# Fitting a nanobody to the surface of YabP

On YabP, a sporulation protein from Coprococcus, the nanobody in this study covers a surface with two parts. One is a set of beta strands, where aliphatic side chains and exposed backbone lie close to a lysine and an acidic loop. The other is a short helix and tail at the C-terminus, rich in hydrophobic residues.

Target sequence: MAEAANKNKPHKLIIDNRNSMSMTGVTKVISIDTDLVLLVTEQGKLKITGKNMQASTLDLDKGILELTGNFNTMVYSGEKEGALSLKSLFK

Starting nanobody: QLQLVESGGGLVQAGGSMRLSCAASGSIRFHIMGWHRQAPGKQRELVAAISFGDTSYDDSVKGRFTISRDNTKNTVYLQMNSLKVEDTAVYYCARYNLSGGDWGYWGQGTQVTVSS

Predicted complex (target, then binder):
């Protein structure tokens, strides 16, 4: 019935000392590997690189993700991100 | 290191059903997992994949196979229905390695034989 969204929820990303990261507006977790994290947020697809990364809190209903680790890069991307889809793993 | 162990394979008649299990020695909750198969004389092919909150399938198995995960048991399943002789293969569980761009961890495989 009420399917249309008027506005995206806020996306925030806060990094403390490059070893703790808190996010809002996370809509999908593609994978959280120790050295590479792929997410979808209200502001686009997000690729995070680092070491020893892992989730400490996840609540997708509230769009909350908290990570610990050693964070290196955080790169947002838009269209043409085939590598972020499960379908891209199939030939 | 992470170990993956498949079970549940065997002999089944065409039209039958079978459920495969893949037990992991560590957490797989936030990782991409997949079931692959290799028939005699053919290349190994991905048939089903699961990520946190999503699944995808090869066209040859859509509507017949279902991948699922129980994170409390660190186990991935493949429910196979309406089996055909051409589904005969060794089935492998694997975990995807994002940074390598490949399936970095593999089980030993379990044989599925579908007889007519």
């Amino acid at each position: 019935m009420a399917e249309a969204a008027n506005k995206n929820k806020p996306h925030k990303l806060i990094i403390d000392n490059r070893n703790s990261m808190s996010m809002t507006g996370v809509t999908k977790v593609i994978s959280i590997d120790t050295d590479l994290v792929l997410l979808v947020t209200e502001q686009g697809k997000l690729k995070i690189t680092g070491k020893n990364m892992q989730a400490s809190t996840l609540d997708l209903d509230k769009g909350i993700l908290e990570l610990t680790g050693n964070f290196n890069t955080m790169v947002y991307s838009g269209e043409k991100e085939g590598a972020l889809s499960l379908k891209s793993l199939f030939k | 290191q992470l170990q993956l162990v498949e079970s549940g394979g065997g002999l089944v008649q065409a039209g039958g059903s079978m459920r495969l299990s893949c037990a992991a020695s560590g957490s797989i909750r936030f990782h991409i997992m997949g079931w692959h198969r290799q028939a005699p004389g053919k290349q190994r092919e991905l048939v089903a994949a699961i990520s946190f909150g999503d699944t995808s399938y090869d066209d040859s198995v859509k509507g017949r196979f279902t991948i699922s995960r129980d994170n409390t048991k660190n186990t991935v399943y493949l429910q196979m229905n309406s089996l055909k002789v051409e589904d005969t293969a060794v089935y492998y569980c694997a975990r995807y390695n994002l940074s390598g761009g490949d399936w970095g961890y593999w089980g030993q495989g379990t044989q599925v034989t579908v007889s007519s």

Every structure and every effect on binding here is computed, not measured. Residues are numbered sequentially along each chain, with no antibody numbering scheme.

At the start, the binder's CDR1 loop pairs its backbone with target Ile32. CDR2 spans from target Lys28 to Leu86 and Phe90, while CDR3 reaches target Asp33, Asp35 and Leu89. All changes are made to the binder, and each variant is compared with the baseline, meaning the best design so far.

## CDR3 beside the acidic loop

The first variant tries Leu98Asn, and predicted binding drops. Binder Leu98 rests against target Asp33, Leu36 and Leu38, with its backbone hydrogen-bonded to Asp33. Asparagine keeps those neighbors and bonds to target Ser31 and Asp33, while binder His31 also gains a bond to Asp33. The polar contacts apparently do not repay the loss of a hydrophobic partner for the target's leucines, so Leu98 stays.

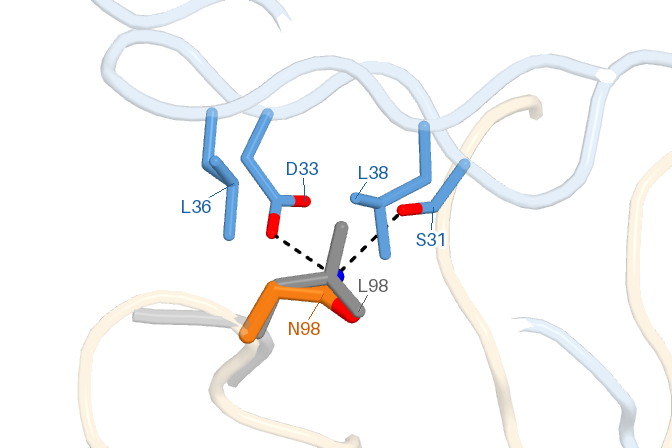
Leu98Asn beside target Ser31, Asp33, Leu36 and Leu38, with the old side chain gray, the new one orange and target residues blue. Dashes in these pictures mark polar contacts in a single prediction; the text follows the consensus of the predictions, so the two can differ.

## CDR2 between the strands and the tail

When Tyr57Phe is modeled, the complex is essentially unaffected. Either ring only grazes target Phe90, so the tyrosine hydroxyl seems to add little. A new contact between binder Leu98 and target Leu84 brings no clear benefit, and the baseline keeps Tyr57.

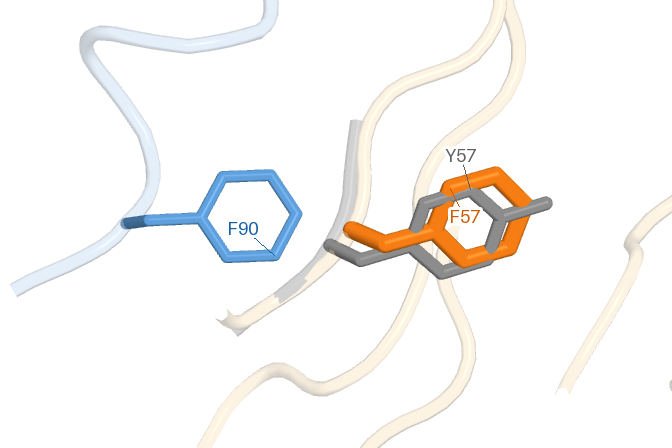
Tyr57Phe with target Phe90.

The computed effect of Gly53Gln is favorable for binding. Glycine has no lasting contact with the target. Glutamine reaches along target Lys28 and Leu60 and hydrogen-bonds to the backbone of Thr27 and Val29. An amide can both donate and accept hydrogen bonds, which probably suits this exposed stretch of strand. Gln53 joins the baseline.

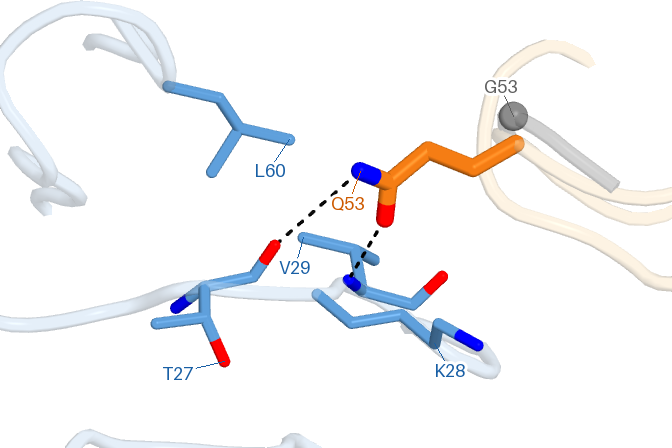
Gly53Gln with target Thr27, Lys28, Val29 and Leu60.

With Tyr57Ile, the binder is expected to bind about as before. Position 57 remains peripheral, brushing target Lys87 instead of Phe90. Around it, target Phe90 trades binder Ser56 and Asp58 for binder Ile32 and Tyr96, which suggests that the tail can settle in several comparable ways. The change is not kept.

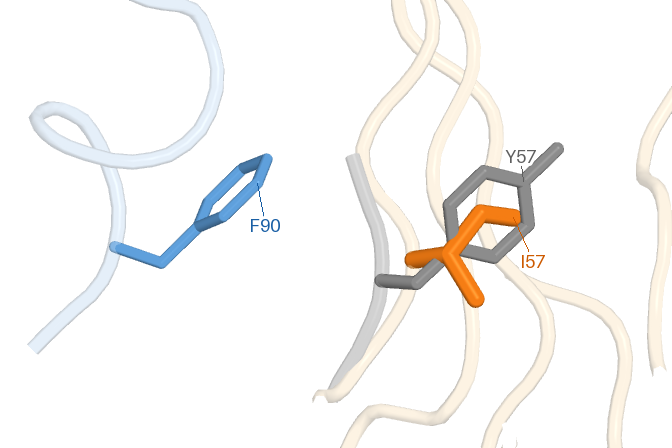
Tyr57Ile with target Phe90.

## Around the C-terminal helix

If Tyr96Val is applied, predicted binding goes down sharply. In CDR3, Tyr96 lies against target Leu89, which the shorter valine hardly reaches. The backbone bond from binder Leu98 to target Asp33 disappears too. Valine branches close to the backbone and may disturb how the loop sits, so the cost need not come from the missing ring alone. Tyr96 remains in the baseline.

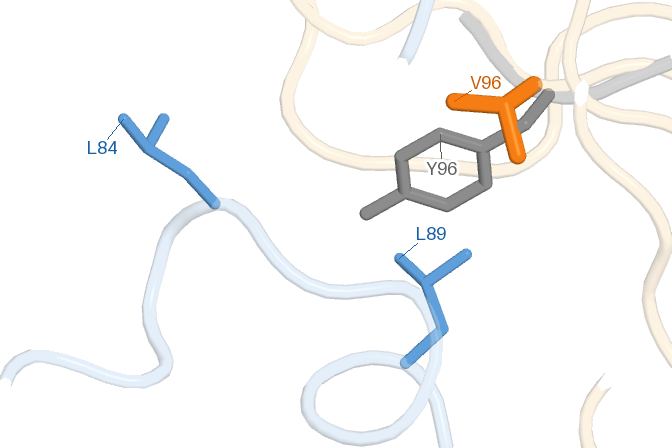
Tyr96Val with target Leu84 and Leu89.

Trying Ala49Ile leaves modeled binding steady. This CDR2 alanine touches target Phe90, and isoleucine extends the contact to Leu86 and Leu89. However, binder Trp103 loses its hold on Leu89, so one hydrophobic contact may simply be replacing another. Ala49 stays.

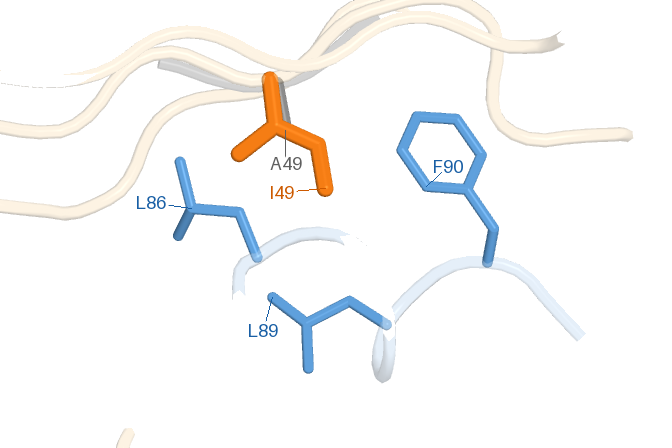
Ala49Ile with target Leu86, Leu89 and Phe90.

## Across the three binding loops

When Ser99Phe is modeled, the complex is strongly destabilized. The small CDR3 serine hydrogen-bonds to target Asp35, whereas phenylalanine leans on Leu36 and cannot make that bond. A bulky nonpolar ring is probably a poor neighbor for a carboxylate that has just lost its partner. The variant is dropped.

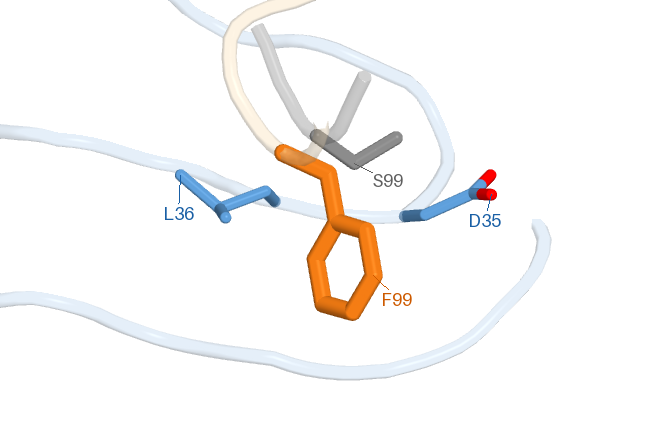
Ser99Phe with target Asp35 and Leu36.

For Phe30Leu/Ser56Asp, the predicted effect on binding is favorable. In CDR1, leucine preserves the backbone pairing with target Ile32 and the packing against Ile32 and Leu58, while giving up the contact with Ala55 and a backbone bond to Ser31. In CDR2, position 56 keeps target Phe90 but shifts from Leu86 to Lys87, whose positive charge may suit aspartate. The changes arrive together, so neither can take the credit alone. Both enter the baseline.

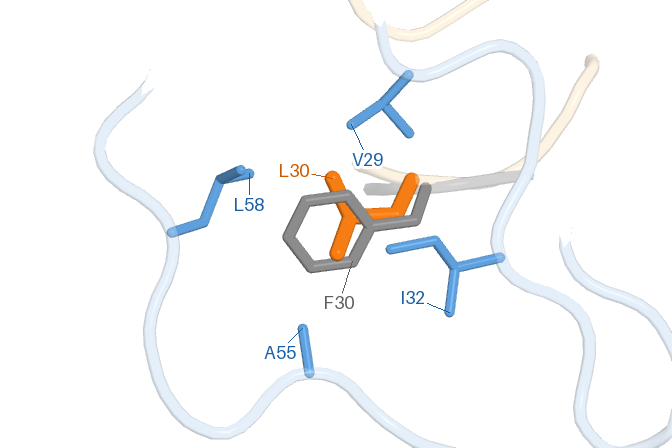
Phe30Leu with target Val29, Ile32, Ala55 and Leu58.

## Where the strands meet the helix

With Ser51Ala, the binder is predicted to bind less readily. Both CDR2 side chains touch target Leu86, so the direct contact does not explain the drop. Nearby, binder Gln53 loses its bond to the backbone of target Thr27, hinting that the serine hydroxyl helps position the loop. Ser51 is retained.

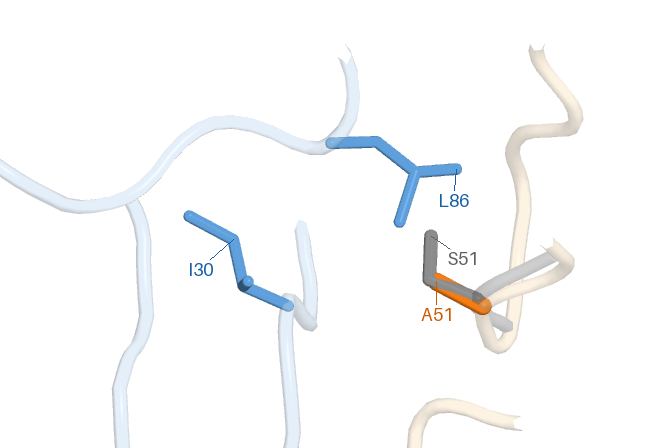
Ser51Ala with target Ile30 and Leu86.

If Asp54Met is applied, computed binding goes down. In CDR2, Asp54 forms a salt bridge with target Lys28. Methionine turns instead to target Leu84, Ser85 and Leu86, and binder Asp56 and Tyr57 gain hydrogen bonds to the helix. On the strands, binder Gln53 lets go of target Thr27, and binder Leu30 of target Leu58. The gains at the helix seem unable to offset these losses, and Asp54 stays.

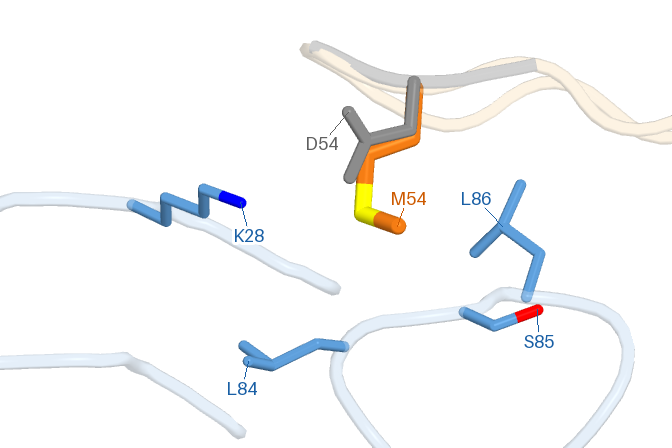
Asp54Met with target Lys28, Leu84, Ser85 and Leu86.

The next variant tries Ile32His, and predicted binding falls steeply. The binder's Ile32, in CDR1, touches both target Ser31 on a strand and Leu86 in the helix. With histidine, the complex has no reliable modeled arrangement, so its contacts cannot be read. A polar ring plausibly fits badly where an aliphatic side chain joins these surfaces. The baseline keeps isoleucine.

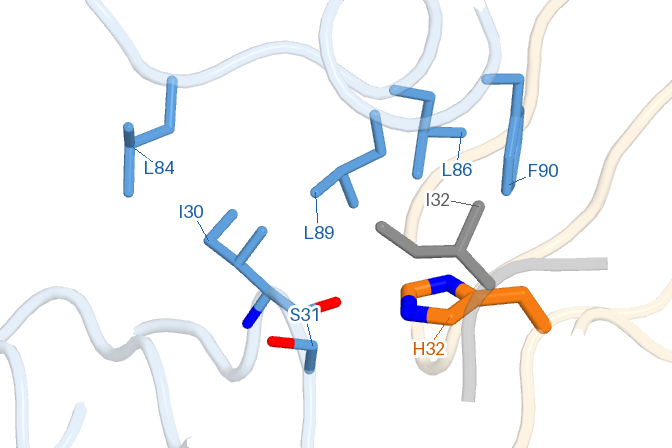
Ile32His with target Ile30, Ser31, Leu84, Leu86, Leu89 and Phe90.

Modeling Asp54Phe destabilizes the complex severely. The ring lies against target Lys28, Ile30 and Leu86, but the salt bridge is gone. As with methionine, binder Asp56 gains bonds near the helix while Gln53 and Leu30 lose strand contacts. Binder Ile32 also parts from target Leu86. Hydrophobic bulk again looks like a poor substitute for the charge pair, and the change is discarded.

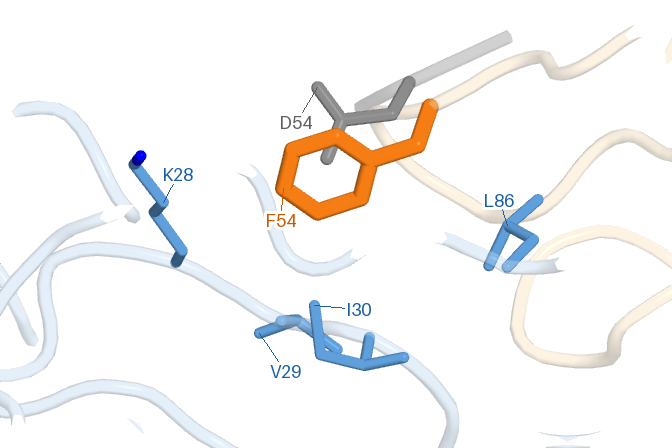
Asp54Phe with target Lys28, Val29, Ile30 and Leu86.

## The charged flanks of the strands

The computed effect of Asp54Tyr/Leu98Val is strongly unfavorable for binding. It removes the acid that pairs with target Lys28 and shortens the leucine that meets target Ser31, Asp33, Leu36 and Leu38. The resulting structure is too uncertain to interpret. Earlier variants make either change a plausible cause, and neither is kept.

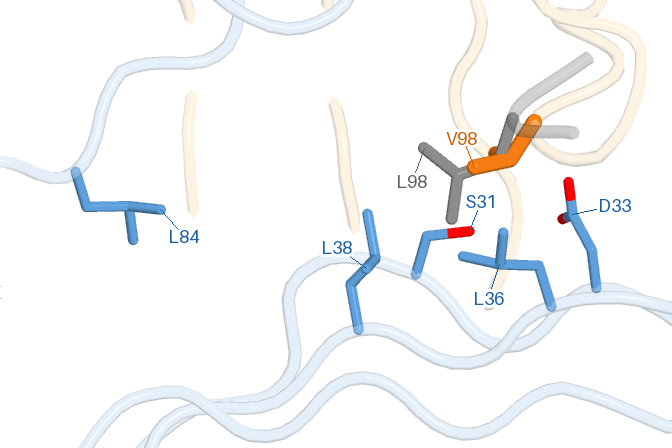
Leu98Val with target Ser31, Asp33, Leu36, Leu38 and Leu84.

Carrying Gln53Glu, the binder is expected to bind less readily. Glutamate still lies along target Lys28 and Leu60 and bonds to the Val29 backbone, but the Thr27 bond is lost, as is binder Leu30's contact with target Leu58. An acid might look attractive next to a lysine, yet a carboxylate cannot donate a hydrogen bond as an amide does. That difference probably matters more here, and Gln53 stays.

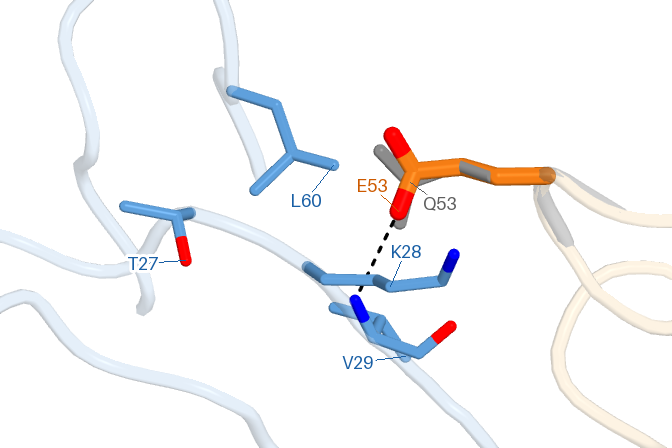
Gln53Glu with target Thr27, Lys28, Val29 and Leu60.

If Asp54Thr/Ser99Arg is applied, modeled binding goes down a long way. Threonine gives up the salt bridge with target Lys28 and only skims Leu86. Arginine forms a salt bridge with target Asp35 and bonds to its backbone, but lacks serine's contact with Leu36. The damage cannot be assigned to either change, though a new charge pair evidently does not rescue the combination. The baseline is unchanged.

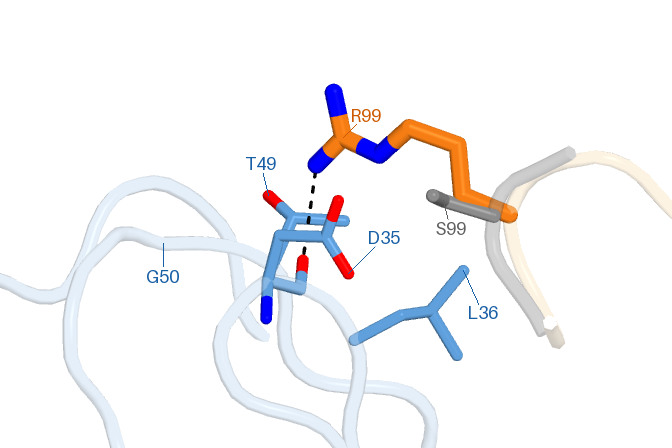
Ser99Arg with target Asp35, Leu36, Thr49 and Gly50.

## The base of CDR3

Trying Tyr96Arg brings a large drop in predicted binding. Tyrosine's contact with target Leu89 gives way to a complex that cannot be placed with confidence. A long, positively charged side chain may be hard to accommodate beside the hydrophobic helix, although there are no dependable contacts to confirm this. Arginine is not adopted.

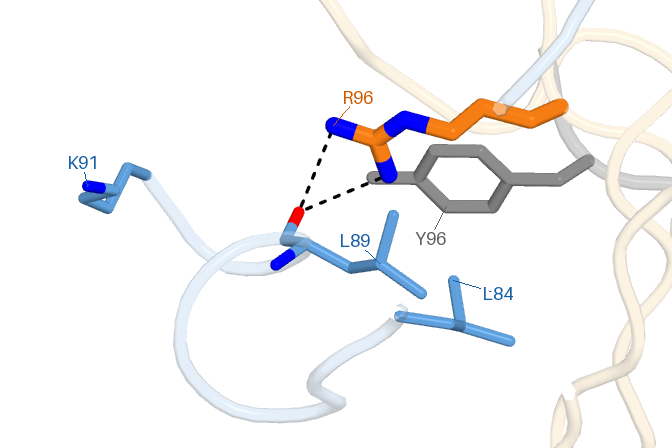
Tyr96Arg with target Leu84, Leu89 and Lys91.

When Tyr96Gly is modeled, the complex is stabilized. Glycine loses the packing against target Leu89 and scarcely meets Asp33 and Phe90, so its own contacts do not explain the gain. Elsewhere, binder Asp56 gains bonds to target Ser85 and the Leu86 backbone, and the binder's framework Leu46 switches from target Phe90 to Lys87. Binder His31 and Ile32 lose packing against target Asp33 and Leu86, respectively.

Removing the side chain may give CDR3 and the target's tail room to settle, a freedom that neither branched valine nor long arginine would offer. Gly96 joins the baseline.

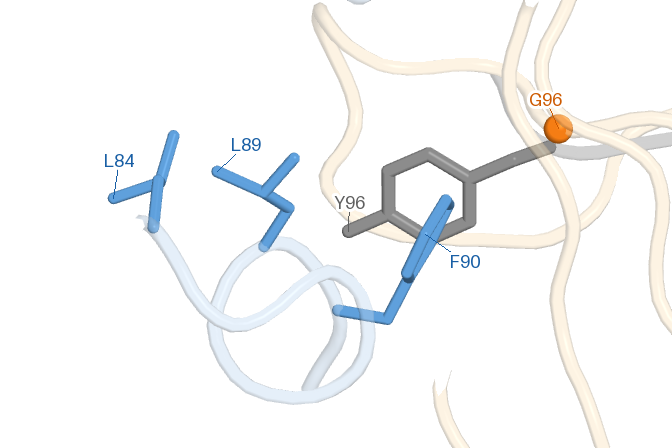
Tyr96Gly with target Leu84, Leu89 and Phe90.

## The strand backbone and the tail

The reversion Gln53Gly is strongly unfavorable for predicted binding. The bonds to the backbone of target Thr27 and Val29 vanish, along with the packing against Lys28 and Leu60, and glycine puts nothing lasting in their place. Glutamine therefore appears to matter in this altered baseline too, and it stays.

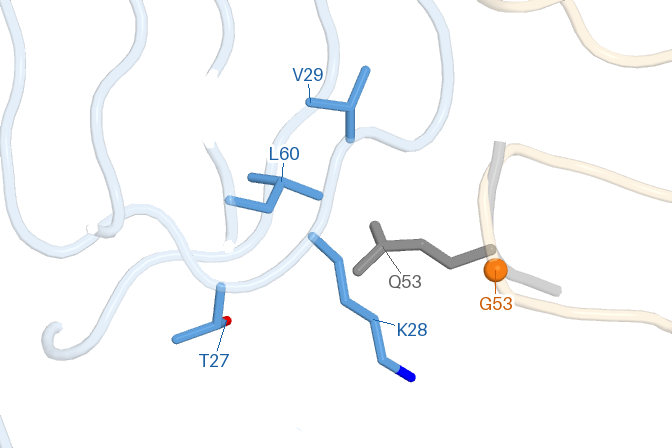
Gln53Gly with target Thr27, Lys28, Val29 and Leu60.

With Asp102Thr, the binder is expected to bind much as before. Both CDR3 side chains make only glancing contact with target Phe90. A backbone bond from binder Gly100 to target Lys91 is lost at no evident cost, suggesting that it contributes little. The baseline keeps Asp102.

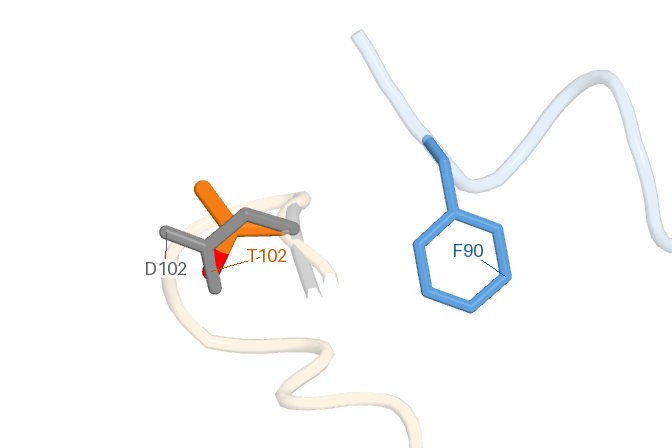
Asp102Thr with target Phe90.

## The whole interface

The best design carries Phe30Leu/Gly53Gln/Ser56Asp/Tyr96Gly. Its predicted binding is far better than that of the starting nanobody, and its interface is modeled with confidence.

Final sequence: QLQLVESGGGLVQAGGSMRLSCAASGSIRLHIMGWHRQAPGKQRELVAAISFQDTDYDDSVKGRFTISRDNTKNTVYLQMNSLKVEDTAVYYCARGNLSGGDWGYWGQGTQVTVSS

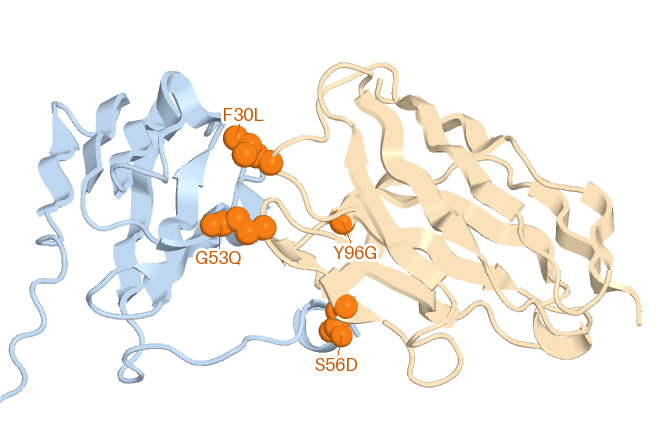
The final complex, with the target pale blue, the binder pale orange and the side chains that differ from the start shown as orange spheres.

Along YabP's strands, the predictions favor precise polar partners in CDR2: an amide at binder position 53 for the backbone of target Thr27 and Val29, an acid at 54 for target Lys28, and serine at 51, which may support the loop. Near the acidic loop, they favor leucine at binder position 98 against target Leu36 and Leu38, and a small hydrogen-bonding residue at 99 for target Asp35.

In CDR1, the favored binder keeps an aliphatic side chain at 32 and pairs the backbone of position 30 with target Ile32. Leucine at 30 and aspartate at 56 are supported as a pair, with the aspartate bonding to the start of the target's helix. At 96, glycine does best of the residues tried. Binder positions 49, 57 and 102 tolerate the tested changes without gaining from them.

The predictions argue against hydrophobic replacements at binder position 54, glycine or glutamate at 53, alanine at 51, histidine at 32, asparagine at 98, phenylalanine at 99, and valine or arginine at 96. Several variants add contacts at the helix and still fare worse, so such gains look most useful when the contacts with the strands stay intact.